# Reshaping a minibinder for ribosomal protein L7

A leucine on an exposed strand of the target, 50S ribosomal protein L7 from Clostridiaceae, offered its backbone for pairing with another strand. An 88-residue minibinder lay alongside it, with helices reaching across the neighboring surface. All structures and binding effects described here were model predictions, and experiments might show something different.

Target sequence: MSRFLSFLGITRKSGNAVLGYNKNEETLRTGRLHLLIVSKDAAQNTKEKFVKLAGEAGVPLIEDFTPYELGQALGMDEIAVVGIKDAKMAAKLLSIAGQGQENNK

Starting binder sequence: MSPEEIIEKQERELREALKDYSPELREVFLKVHRKFAEAQPIRLEFEPFPGPNNIPITMIYGSGMKGRFYGRYKELLETLKLYLEENQ

Predicted structure:
């Protein structure tokens, strides 16, 4: 499992992950997220919706991983949308993404 | 083109794309971009008609992961500043 997905699991265990389409839609409209992750293989209308919602809310968005990969990282079967409530954890995920996969650090 | 020449070209493109954004956001984003680009190959995609809260740039990392940067605001700056503090 990549370092990105491993840290994503930590965000859930610490209570800092928002899981799934409906909860993230609600949170983007009424609360605050610091990062949104949408599966690259989510349904097209799901991707388009969350790109729009993230843009309206001013929340950075990562597009990658299959729903299965996200699900496995989070102890679920499949999940297409994950939000991060904590700014430091969002920054860490961006750091892992920015370092590249070559060493999986 | 050398890796540094690629980064410098990208910096010029970013300055033009962000010319109407706050100076603070522009400079923070340029620093974040240089850190990412020094760590791995980056490709930039520019949106022709960004929304009011969009930075008009998508970064495509070497893995194929896409990062979309939204917001002119405190939250985007907070996240990017935290990244820079931890990656100096």

Each trial made one or more swaps in the best binder so far, called the reference, and was judged against it.

## The paired strands and the helices beside them

The first trial made Arg68Gln in the binder's third strand. The arginine had rested against the target's Val51 and Leu61, shared a backbone hydrogen bond with that leucine, and formed a salt bridge with target Glu63. Grafting the swap onto the reference greatly loosened its predicted grip. The variant could not be placed reliably on the target, so the cause remained uncertain. Glutamine, neutral but polar, may have given up arginine's interactions without offering a substitute.

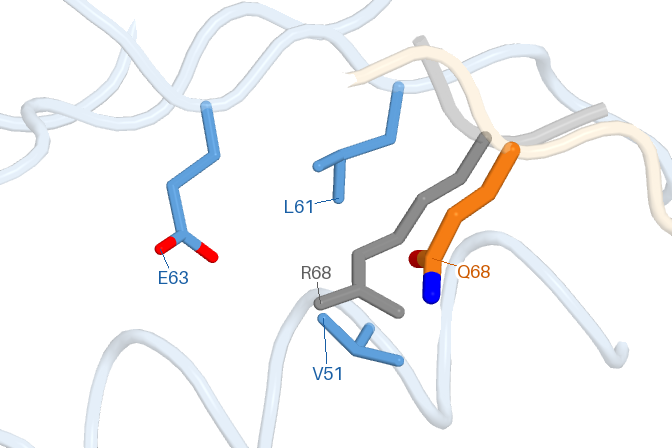
Arg68Gln is shown with the old side chain in gray, the new one in orange, and target Val51, Leu61 and Glu63 in blue. Here and below, any dashes link polar atoms that lie close in one sampled model; the text follows the consensus of the predictions, so the two can differ.

Glu75Arg reversed a charge in the binder's third helix, where the glutamate had formed a salt bridge with target Arg32. Taken on its own, the swap appeared to favor binding in the model, and the variant became the reference. The arginine lay against target Gly58 and Val59, which the binder's Tyr70 no longer touched. Binder Phe69 reached target Pro60, and binder Leu76 gained a backbone hydrogen bond to target Gly58. This rearranged fit was probably worth more than the salt bridge.

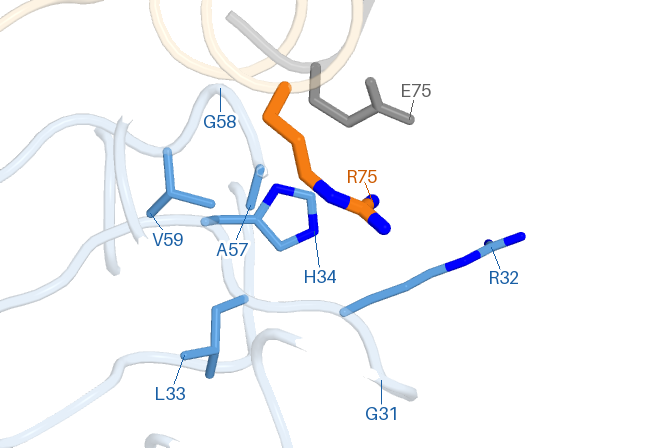
Glu75Arg is shown near target Arg32, Gly58 and Val59.

Phe36Met changed a residue of the binder's second helix that had leaned on target Gly98. Predicted binding rose, and the swap was carried forward. Methionine touched the same glycine, while elsewhere binder Glu86 gained a salt bridge with target Lys92 and binder Leu76 lost its backbone bond. Glycine leaves the main chain exposed, and a flexible side chain may settle against it more easily than a rigid ring.

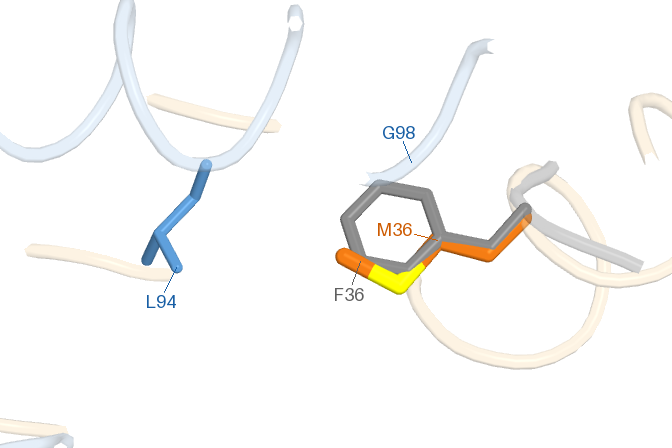
Phe36Met is shown beside target Leu94 and Gly98.

## Along the target's last helix

Glu86Trp replaced the binder glutamate that lay against target Lys92 and paired with its charge. Applied to the reference, it was predicted to disfavor binding and was set aside. Tryptophan contacted target Ala91 and Lys92 but could form no salt bridge. The lost charge, the bulk of the ring, or both may have outweighed the added packing.

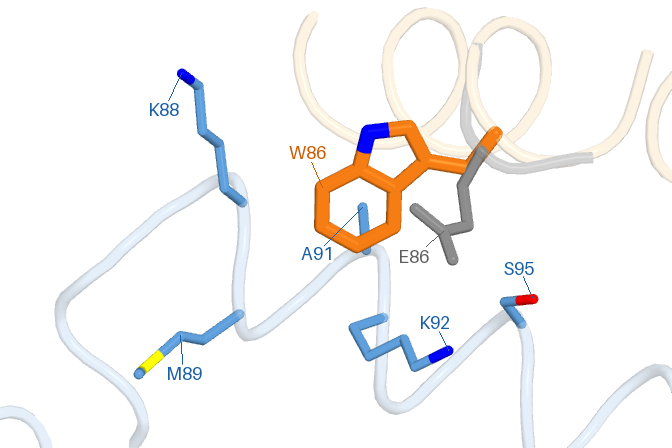
Glu86Trp is shown with target Lys88, Ala91, Lys92 and Ser95.

One turn back along the binder's third helix, Tyr83Ile replaced a ring that had touched target Leu94 and Ser95. Grafting it onto the reference improved the modelled grip, and it was kept. Isoleucine retained both partners and added target Ala91, which the binder's Leu82 now also reached. A smaller, wholly nonpolar side chain probably let the two helices nest more closely.

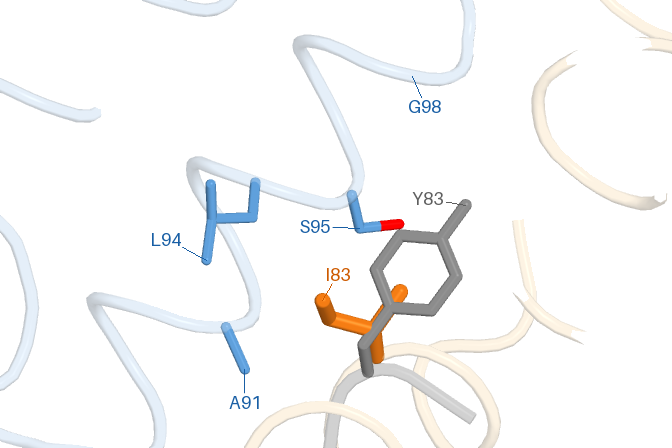
Tyr83Ile is shown against target Ala91, Leu94 and Ser95.

Tyr61Leu altered the binder's second strand, where the tyrosine had covered target Ala97 and Gly98. By itself, the swap appeared neutral for predicted binding, so tyrosine stayed. Leucine held on to the alanine but no longer reached the glycine, suggesting that neither the ring nor its hydroxyl was essential here.

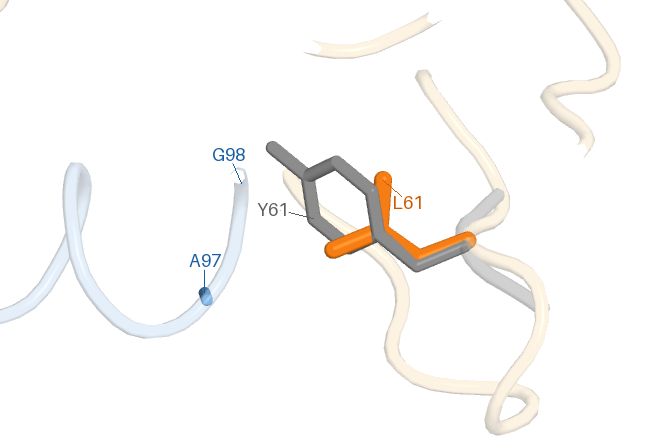
Tyr61Leu is shown next to target Ala97 and Gly98.

## Around the target's edge strand

Met36Leu + Lys66Val changed two separate parts of the binder. The methionine had touched target Gly98, and the lysine had shared a backbone hydrogen bond with target Glu63. Given this pair, computed binding dropped sharply, and neither swap was retained. Both contacts survived, so they did not explain the loss, and neither swap could be blamed individually.

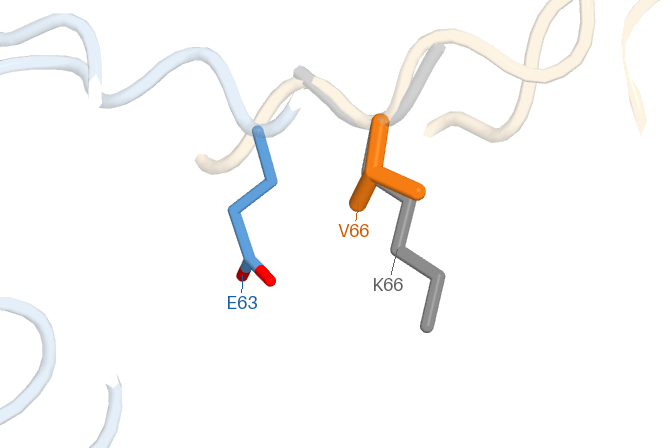
Lys66Val is shown opposite target Glu63.

Met65Gln changed a third-strand residue that had nestled among the target's Ile62, Asp64, Phe65 and Ala97. Applied to the reference, it disfavored predicted binding and was dropped. Glutamine still touched target Ile62 and Asp64, even forming a hydrogen bond with the latter, but it lost the phenylalanine and alanine. A polar bond, which must compete with water, apparently did not repay the missing hydrophobic contact.

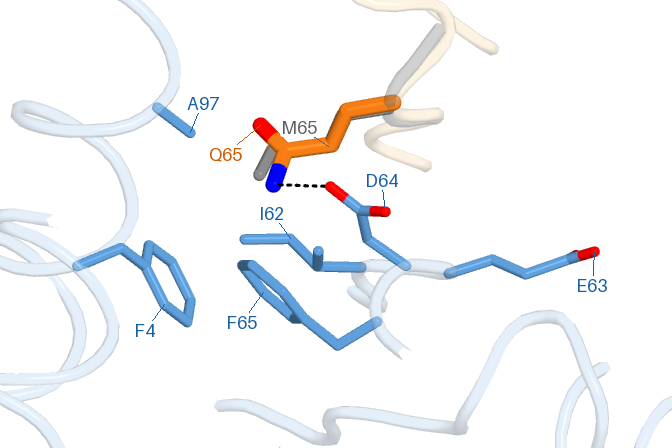
Met65Gln is shown among target Phe4, Ile62, Asp64, Phe65 and Ala97.

The next trial combined Arg68Lys + Phe69Tyr + Tyr73Phe. In the reference, the arginine had contacted target Val51 and Leu61, the phenylalanine target Leu94, and the tyrosine target Gly58 and Pro60. Grafting on all three loosened the predicted grip severely, and the reference stood. No dependable binding arrangement emerged, leaving no contacts to interpret. Each swap was chemically conservative, a reminder that similar side chains need not be interchangeable at an interface.

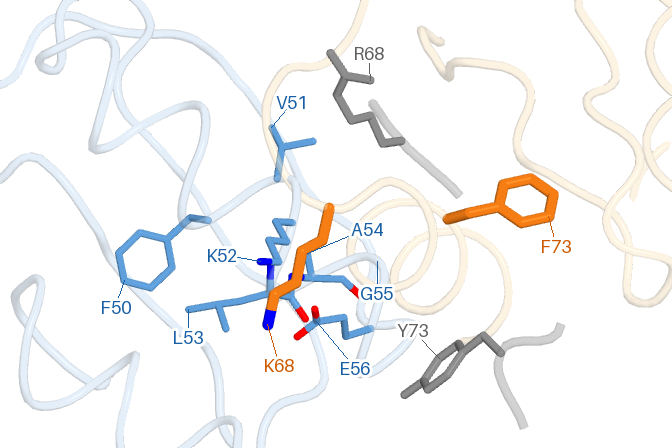
Arg68Lys and Tyr73Phe are shown with target residues Phe50 through Glu56, with the variant overlaid on the earlier design's pose.

Met65Val returned to the binder methionine that reached target Ile62, Asp64, Phe65 and Ala97. Taken alone, it appeared to disfavor binding strongly in the model and was discarded. The variant found no convincing position on the target. Valine is nonpolar but short, whereas glutamine is longer but polar, so the two results together suggested a need for both reach and hydrophobicity.

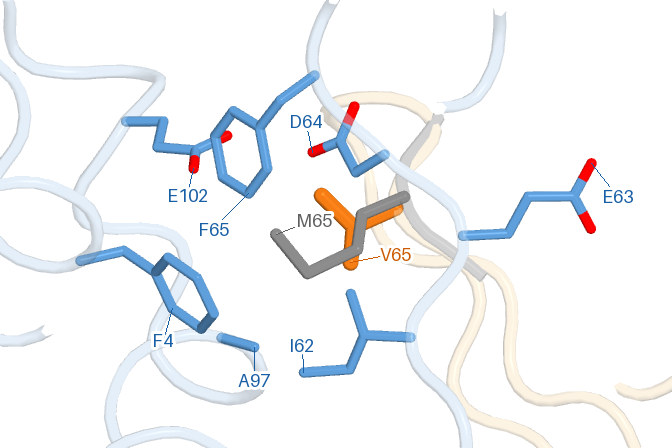
Met65Val is shown with target Phe4, Ile62, Phe65 and Ala97.

## Where helix meets helix

Ile83Met exchanged one nonpolar binder residue for another where isoleucine had met target Ala91, Leu94 and Ser95. Predicted binding stayed about level, and isoleucine remained. Methionine touched the same residues, which suggested that this patch accepted aliphatic side chains of more than one shape.

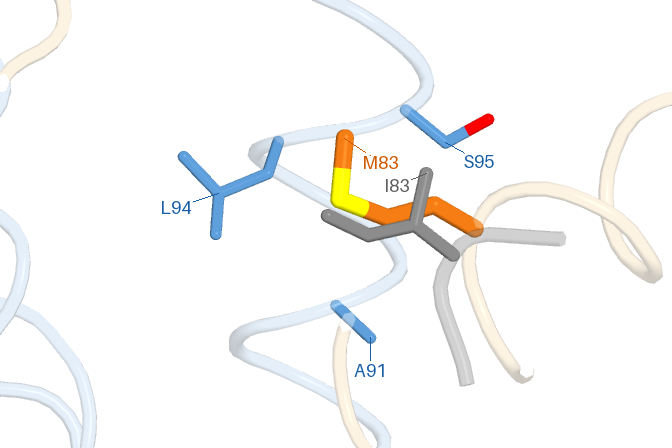
Ile83Met is shown facing target Ala91, Leu94 and Ser95.

Ile83Asn put an amide in place of that same isoleucine, opposite target Ala91, Leu94 and Ser95. Applied to the reference, it heavily disfavored computed binding and was not kept. The complex could no longer be modelled with confidence. Asparagine is not much smaller than isoleucine, so polarity was the likelier problem: burying an amide strips away its water, and nonpolar neighbors cannot replace those hydrogen bonds.

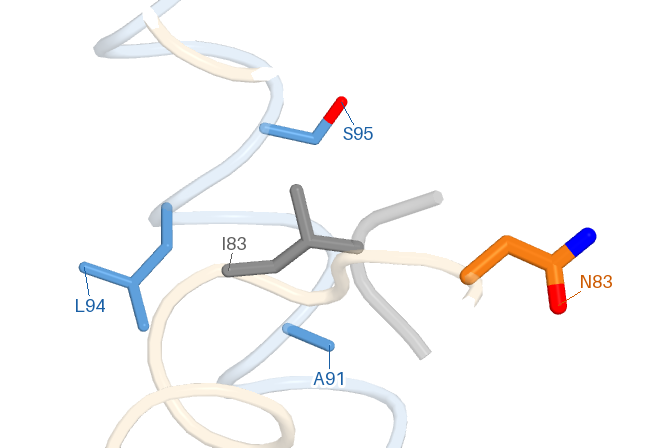
Ile83Asn is shown near target Ala91, Leu94 and Ser95, with the variant superimposed on the earlier design's pose.

Asn87Leu lay at the end of the binder's third helix, where the reference's asparagine had no lasting contact with the target. Grafting it on tightened the expected grip, and the variant became the reference. Leucine settled against target Ser95 and Gln99, although binder Phe69 lost touch with target Leu94. Even polar residues offer carbon surface, and leucine probably used it to lengthen the contact between the helices.

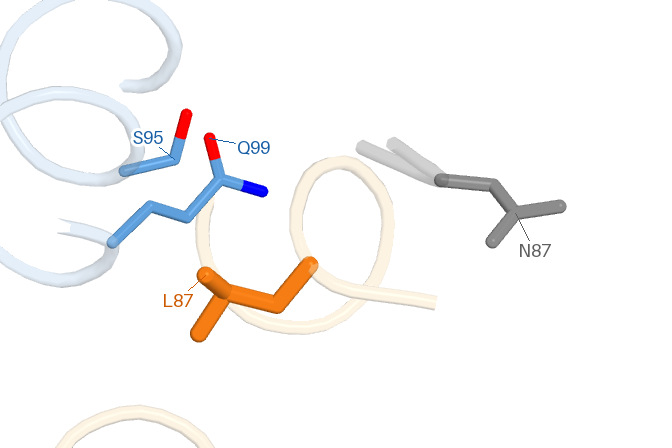
Asn87Leu is shown beside target Ser95 and Gln99, with the old binder overlaid on the new pose.

## The binder's third strand and its neighbors

Pro56Lys + Arg68Thr + Tyr70Phe altered the binder's second and third strands. The proline had no regular partner on the target. The arginine had bonded to the backbone of target Leu61 and paired with target Glu63, while the tyrosine had covered target Ala54, Gly55 and Gly58. Taken together, the swaps appeared to favor predicted binding, and all were carried forward.

The lysine only grazed target Val51. Threonine kept the backbone bond without the salt bridge, and phenylalanine stayed on target Ala54 and Gly55. Between those two, binder Phe69 regained target Pro60 and Leu94, hinting at a better-seated strand. No single swap could be credited, but in this setting position 68 evidently did not need a positive charge.

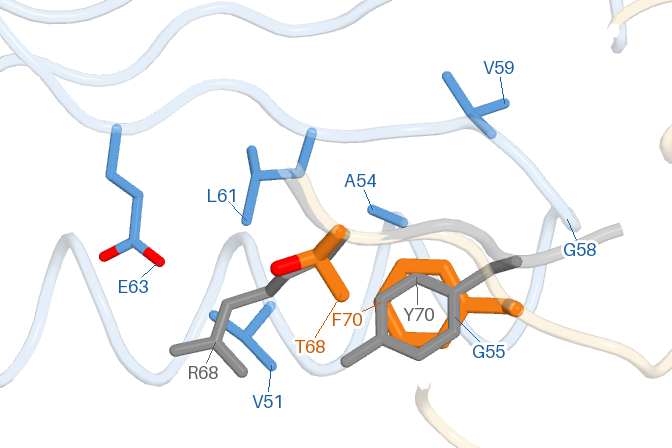
Tyr70Phe and Arg68Thr are shown with target Val51, Ala54, Gly55, Leu61 and Glu63.

Lys66His + Glu86Ile replaced two charged binder residues. The lysine's backbone had bonded to that of target Glu63, and the glutamate had touched target Ser95 and formed a salt bridge with target Lys92. Modelled binding stayed roughly level, so the reference was unchanged. Histidine preserved the backbone bond, and isoleucine lay against target Ala91, Lys92 and Ser95. Its packing may have offset the lost salt bridge, though the two swaps could also have masked each other's effects.

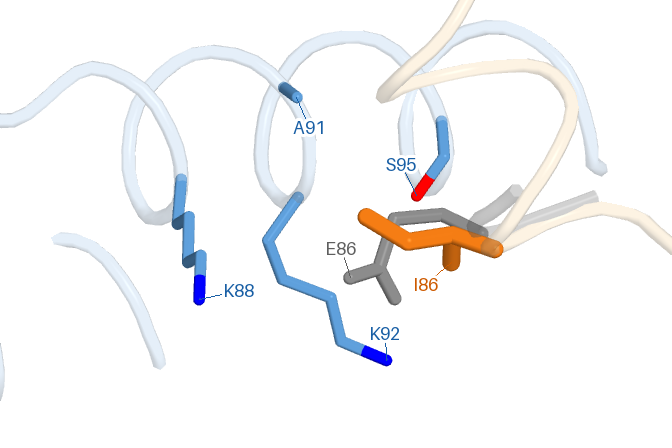
Glu86Ile is shown alongside target Lys88, Ala91, Lys92 and Ser95.

In Thr68Leu + Tyr73Glu, the binder's threonine had contributed only its backbone bond to target Leu61. The tyrosine had touched target Glu56 and Gly58, with a hydrogen bond to the former's backbone. Applied to the reference, the pair was predicted to favor binding and was adopted.

Leucine maintained the strand pairing and pressed against target Val51 and Leu61, while the glutamate made no consistent contact. Binder Phe70 also reached target Val51, and binder Asn54 bonded to the backbone of target Gly55. Fuller coverage of this hydrophobic patch was a plausible reason for the gain, although the swaps were not tested separately.

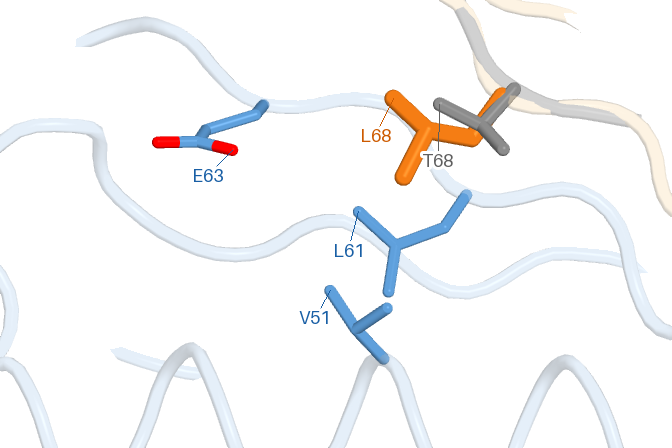
Thr68Leu is shown with target Val51, Leu61 and Glu63.

## The interface as a whole

That variant was the best overall, with a confidently modelled interface and far better predicted binding than the start. Its net changes were Phe36Met + Pro56Lys + Arg68Leu + Tyr70Phe + Tyr73Glu + Glu75Arg + Tyr83Ile + Asn87Leu.

Final binder sequence: MSPEEIIEKQERELREALKDYSPELREVFLKVHRKMAEAQPIRLEFEPFPGPNNIKITMIYGSGMKGLFFGREKRLLETLKLILEELQ

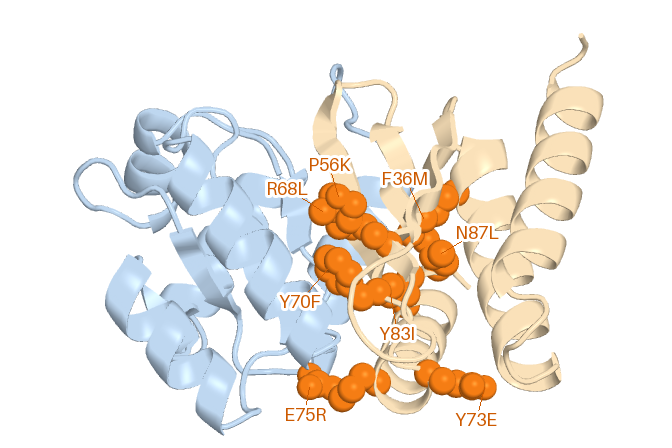
The final complex is shown with the target in pale blue, the binder in pale orange, and side chains that differ from the start as orange spheres.

The predictions favored a binder strand paired through the backbones of positions 66 and 68 with target Glu63 and Leu61, and surrounded by nonpolar side chains. Binder position 65 did best with long, hydrophobic methionine, reaching target Phe4, Ile62, Phe65 and Ala97. In the best design, binder Leu68 and Phe70 covered the patch around target Val51, and binder Phe69 met target Pro60 and Leu94.

On the binder's helices, the predictions favored isoleucine or methionine at 83 against target Ala91 and Leu94, leucine at 87 against target Ser95 and Gln99, and methionine at 36 over target Gly98. They preferred arginine to glutamate at 75, where it ended up bonding to the backbones of target Leu33 and Ala57. Glutamate at 86 suited target Lys92, though isoleucine was tolerated as part of a pair.

The single swaps to avoid, by these predictions, were glutamine or valine at binder position 65, glutamine at 68, asparagine at 83 and tryptophan at 86, along with the combinations Met36Leu + Lys66Val and Arg68Lys + Phe69Tyr + Tyr73Phe. Overall, the models favored intact strand pairing and well-fitted nonpolar contact over the preservation of any one salt bridge.